Interviewer: The target is soluble cytochrome b562 from Methylococcaceae: MIVMNSFKNALVSLTMAATLFTASTSAFSKPVGEEAVKTAVESTIASLEQAVGMLEKGEDNAAVSKVIGTARQQQKEFRFEVTERQRQRAVNTMVKAQADLKSGNMQPAEQNLRESLASFKEMKAIYDKTH

The starting minibinder is: DEELIKDIIETIDFIESNIESFIGFLYDVEYRPEELGLTDEEIIQEIKNFINMIRIDTEKLIELLEELQ

Designer: Every structure and binding effect here is computed, not measured.

Interviewer: What do the binder replacements S21L, E30V, N49S and I56V do?

Designer: They are predicted to weaken binding greatly. On helix 1, V30 loses the salt bridge to target K8, and L21 only grazes target Q88. On helix 2, S49 hydrogen-bonds to target N92, while the shorter V56 keeps target V95 but loses A99. The binder also shifts, and no single change can be blamed.

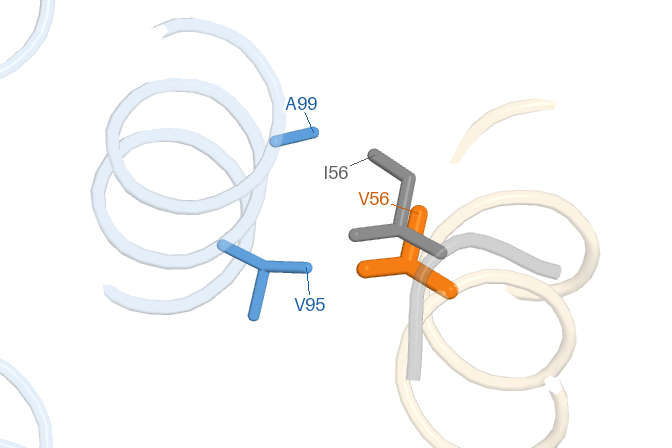
I56V beside target V95 and A99, with the old side chain gray, the new one orange and target residues blue. These views use one predicted model apiece and draw its polar contacts as dashes; the description keeps to bonds found in a majority of the models.

Interviewer: What about E10S, Y31I and E46Q?

Designer: This variant falls far below the start in silico and cannot be placed reliably. Originally, E10 hydrogen-bonds to target Q73 and E46 pairs with target R89. Serine's short reach and glutamine's missing charge may undo those links.

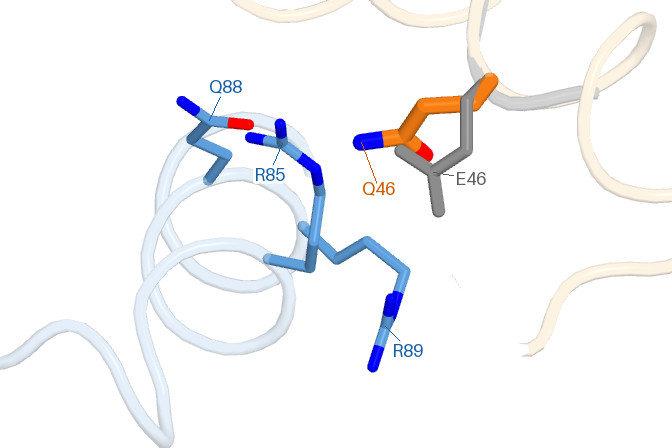
E46Q, overlaid on the earlier pose, near target R85, Q88 and R89.

Interviewer: And D13E, F14Y, L26K and M53Q?

Designer: Far inferior by the score, with no dependable placement. In the start, D13 pairs with target K76, F14 lies against target G69, R72 and Q73, and M53 covers target V91, N92 and V95. Adding polarity to those two packing residues may be costly.

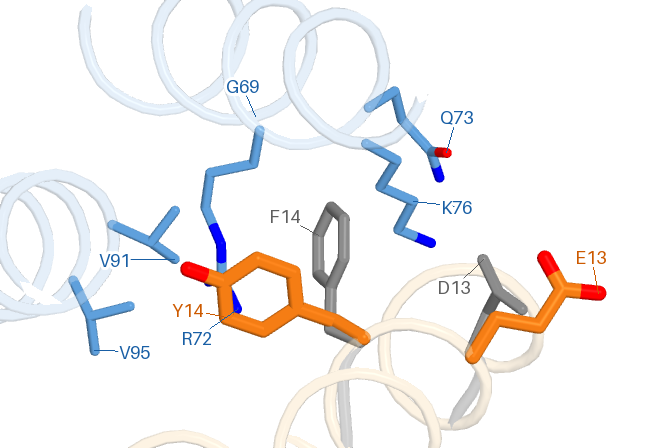
F14Y and D13E, overlaid on the earlier pose, near target G69, R72, Q73 and K76.

Interviewer: How do E10Q, L38E and T58S fare?

Designer: The variant outperforms the start in silico and becomes the current lead. Q10 keeps the hydrogen bond to target Q73 and now rests against it too, suggesting a neutral amide suffices. In the loop, E38 brings negative charge near target R89, while S58 makes no lasting contact. The binder shifts, and E30 loses its bridge to target K8.

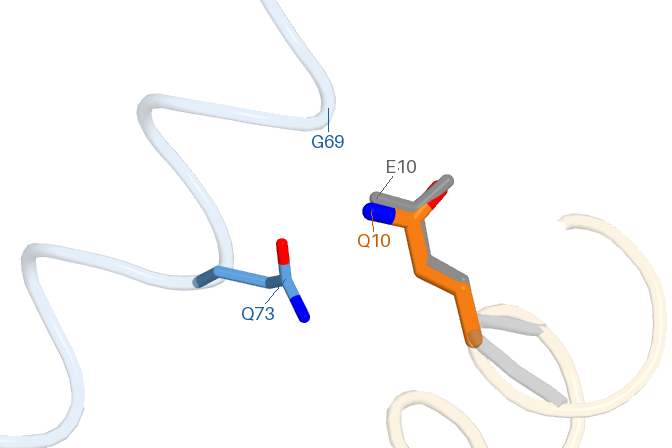
E10Q beside target G69 and Q73, with the old binder overlaid on the new pose.

Interviewer: From that lead, what about F14Q, F25E, E38Q and E46Y?

Designer: Predicted binding weakens sharply, and the binder's position becomes uncertain. The variant removes the F14 ring from beside target G69, the F25 ring from target R85, and two acids near target R89. Both packing and charge pairing probably suffer.

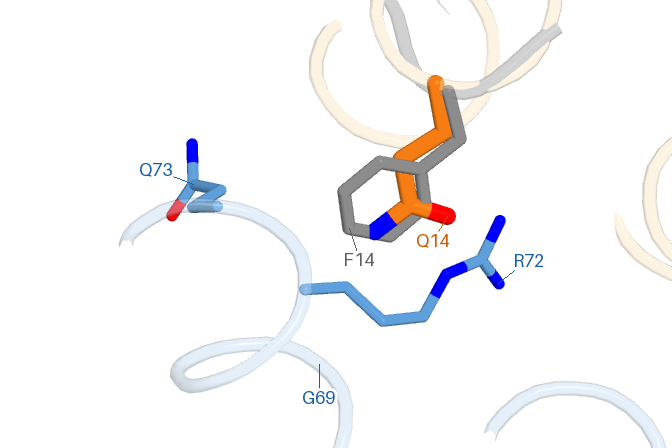
F14Q, overlaid on the earlier pose, near target G69, R72 and Q73.

Interviewer: And S21Y, G24D and E46Y?

Designer: They heavily underperform the current lead in silico. Y21 hydrogen-bonds to target R87 and Y46 to the backbone of target R85, while D24 finds no steady partner. The new bonds may not repay losing E46's salt bridge to target R89.

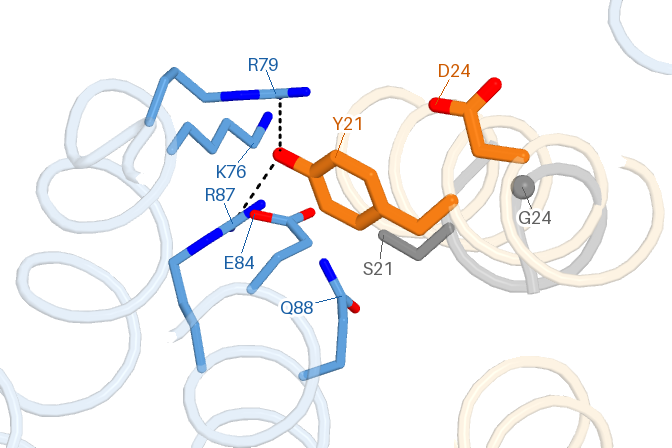
S21Y and G24D near target R79, E84, R87 and Q88.

Interviewer: What happens with Q10K, I23M and E46R?

Designer: The variant is much inferior by the score and has no trustworthy placement. It replaces the amide bonded to target Q73 and puts a positive charge where E46 pairs with target R89, so repulsion is plausible.

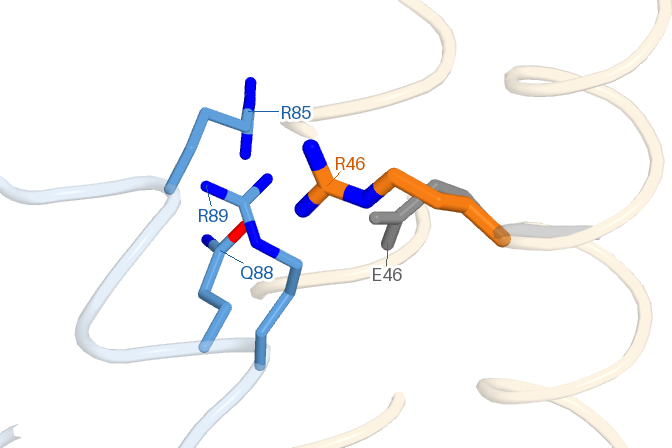
E46R, overlaid on the earlier pose, near target R85, Q88 and R89.

Interviewer: How about V29Y, E46S and N49T?

Designer: They are predicted to weaken binding substantially. Position 29 still has no steady partner, and T49 preserves the contact with target N92. S46, however, gives up the bridge to target R89 as the binder shifts, again suggesting that an acid belongs there.

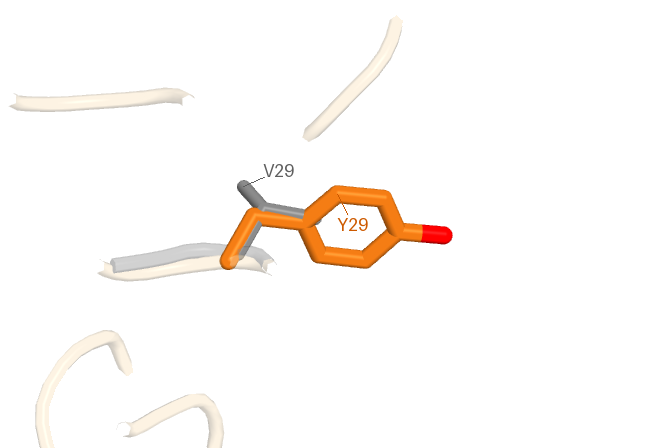
V29Y, with the old binder overlaid on the new pose and no target residue close enough to draw.

Interviewer: And L26Y, D28R and E30D?

Designer: This variant underperforms in silico. Y26 loses leucine's hydrophobic contact with target L11, and D30 leaves target V12. Reversing the charge at 28 switches its partner from target R85 to E81. In the shifted pose, binder E38 and E46 pick up target R85, apparently without making up the loss.

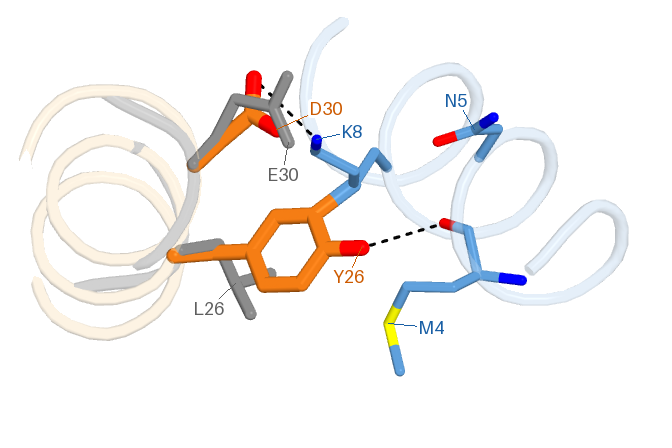
L26Y and E30D near target M4, N5 and K8, with the old binder overlaid on the new pose.

Interviewer: What do S21D, L36Q and I43T give?

Designer: Roughly a tie by the score, so the current lead stays. D21 keeps serine's contact with target Q88 and adds salt bridges to target R79 and R87. Q36 still only brushes target R85, and T43 has no steady contact. Repulsion from nearby target E84, or losing two hydrophobic side chains, may offset the bridges.

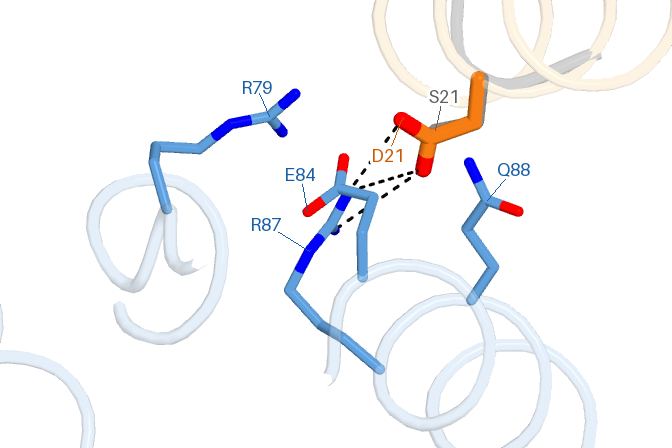
S21D near target R79, E84, R87 and Q88, with the old binder overlaid on the new pose.

Interviewer: And S21D with E35K and E46D?

Designer: That combination is predicted to strengthen binding and becomes the current lead. D21 again bridges target R79 and R87. In the loop, K35 pairs with target E81, where glutamate had no partner, and the shorter D46 retains target R89. Binder D7 loses its bridge to target K66, but charge matching seems better overall.

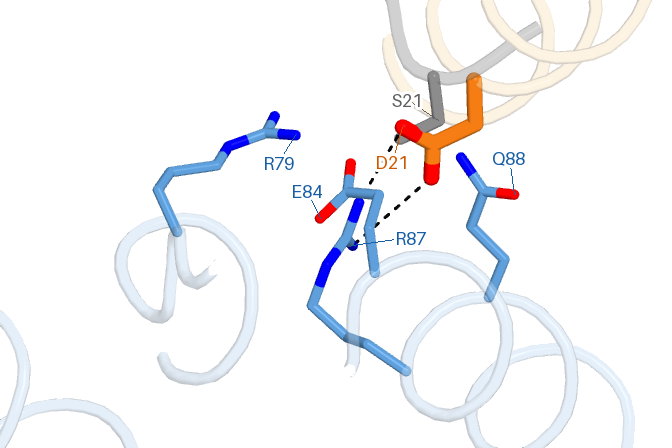
S21D among target R79, E84, R87 and Q88.

Interviewer: What about K6E, N18V, K60N and E67K?

Designer: The variant is superior by the score and takes over as the current lead. V18 only skims target R72, N60 skims target K102, and neither E6 nor K67 has a steady partner. Binder D7 regains target K66, but the replacements' own contacts do not explain the gain.

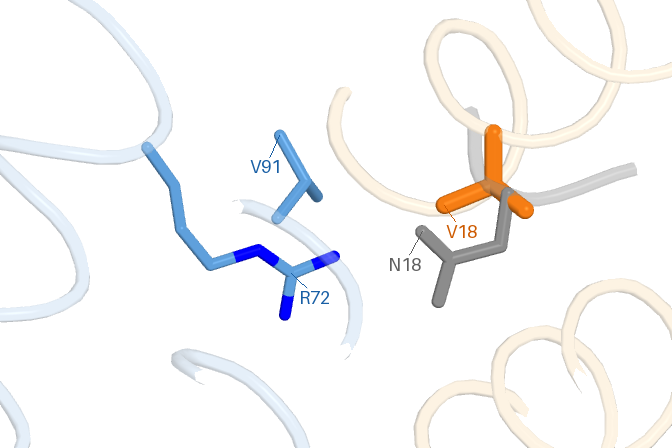
N18V near target R72 and V91.

Interviewer: How do I19A, D21V and E30H compare?

Designer: They underperform by a wide margin in silico. V21 still meets target Q88 but cannot pair with target R79 and R87, and H30 loses target K8. Position 19 has no steady target contact either way, though alanine could loosen the binder's own packing.

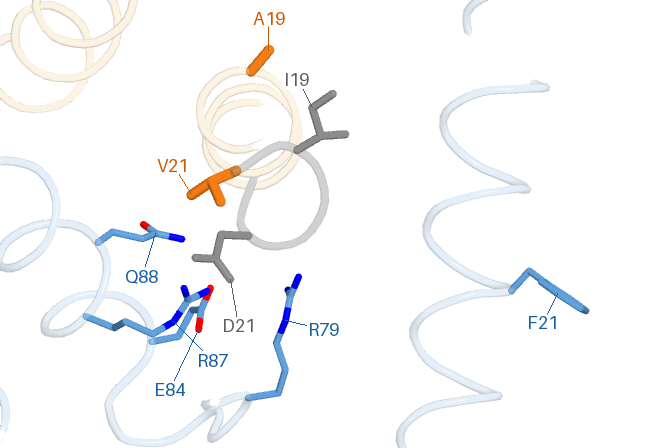
D21V and I19A near target F21, R79, R87 and Q88.

Interviewer: And D21Y, K35N and N60R?

Designer: Predicted binding is far weaker, and no reliable arrangement emerges. The variant removes the acid serving target R79 and R87 along with the lysine serving target E81, which may explain the drop.

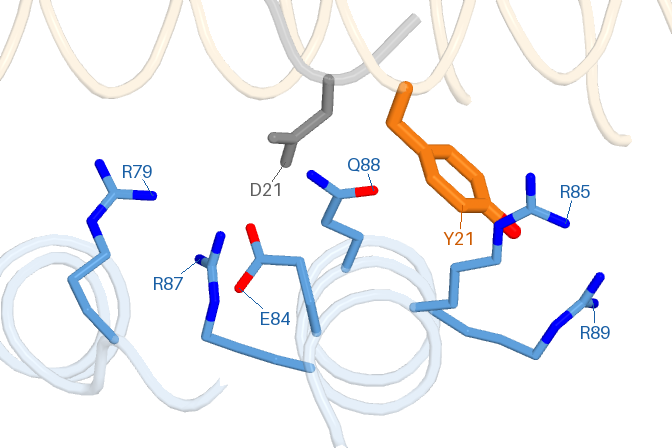
D21Y, overlaid on the earlier pose, near target R79, E84, R87 and Q88.

Interviewer: What comes of D21I, I23M and D40R?

Designer: The variant is inferior by the score. I21 lies against target Q88 and V91 but forfeits the arginine bridges. M23 keeps target A18, R40 loses a faint contact with target M1, and binder D46 loses its bridge to target R89. The added hydrophobic contact seems a poor trade for charge pairing.

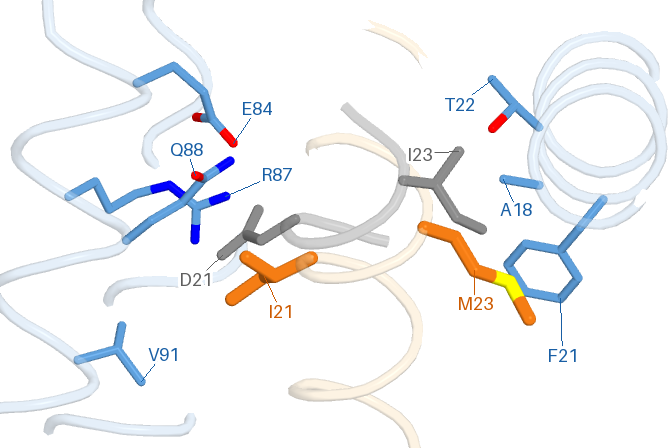
D21I and I23M near target A18, R87, Q88 and V91.

Interviewer: And D21K, L26K and F50D?

Designer: They are predicted to weaken binding severely. K21 loses the bridges to target R79 and R87, K26 leaves target L11, and D50 loses the ring's contact with target Q88. The binder shifts, and F25 comes off target R85. Reversing one charge and putting two others at packing sites could each contribute.

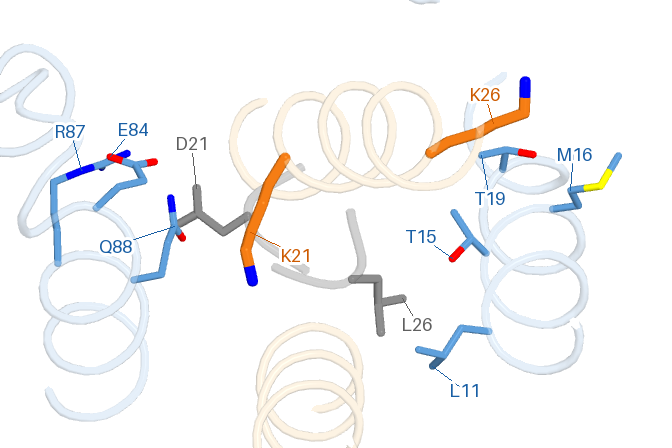
D21K and L26K near target L11, E84, R87 and Q88.

Interviewer: Which design is best overall?

Designer: The one carrying K6E, E10Q, N18V, S21D, E35K, L38E, E46D, T58S, K60N and E67K. It far outperforms the start in silico, with a confidently predicted interface. Its sequence is: DEELIEDIIQTIDFIESVIEDFIGFLYDVEYRPEKLGETDEEIIQDIKNFINMIRIDSENLIELLEKLQ

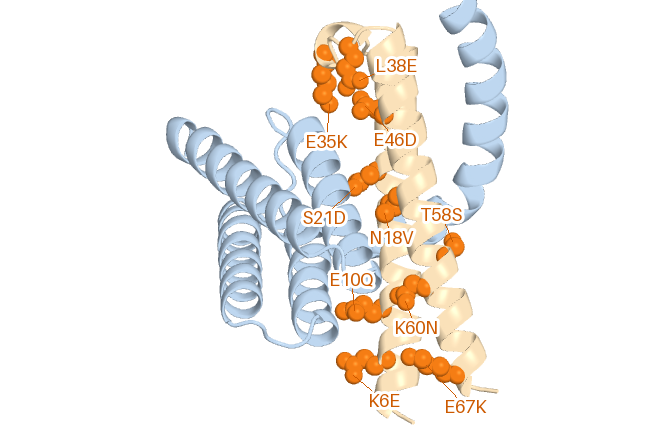
The final complex, with the target pale blue, the binder pale orange and side chains that differ from the start as orange spheres.

Interviewer: What does this target want from a binder?

Designer: The predictions favor acids facing its basic residues: binder D21 at target R79 and R87, and binder E38 and D46 at target R85 and R89. Binder E3 and D7 meet target K66, D57 meets target R72, and E63 meets target K102. The favored design also offers lysine at 35 to target E81 and an amide at 10 to target Q73.

Hydrophobic side chains supply the packing: rings at binder 14, 25 and 50, leucine at 26 against target L11, and M53 and I56 around target V95. Because the replacements come in groups, each preference is an inference. Still, the predictions argue against removing the acids at 21 and 46 or making those packing positions polar or charged.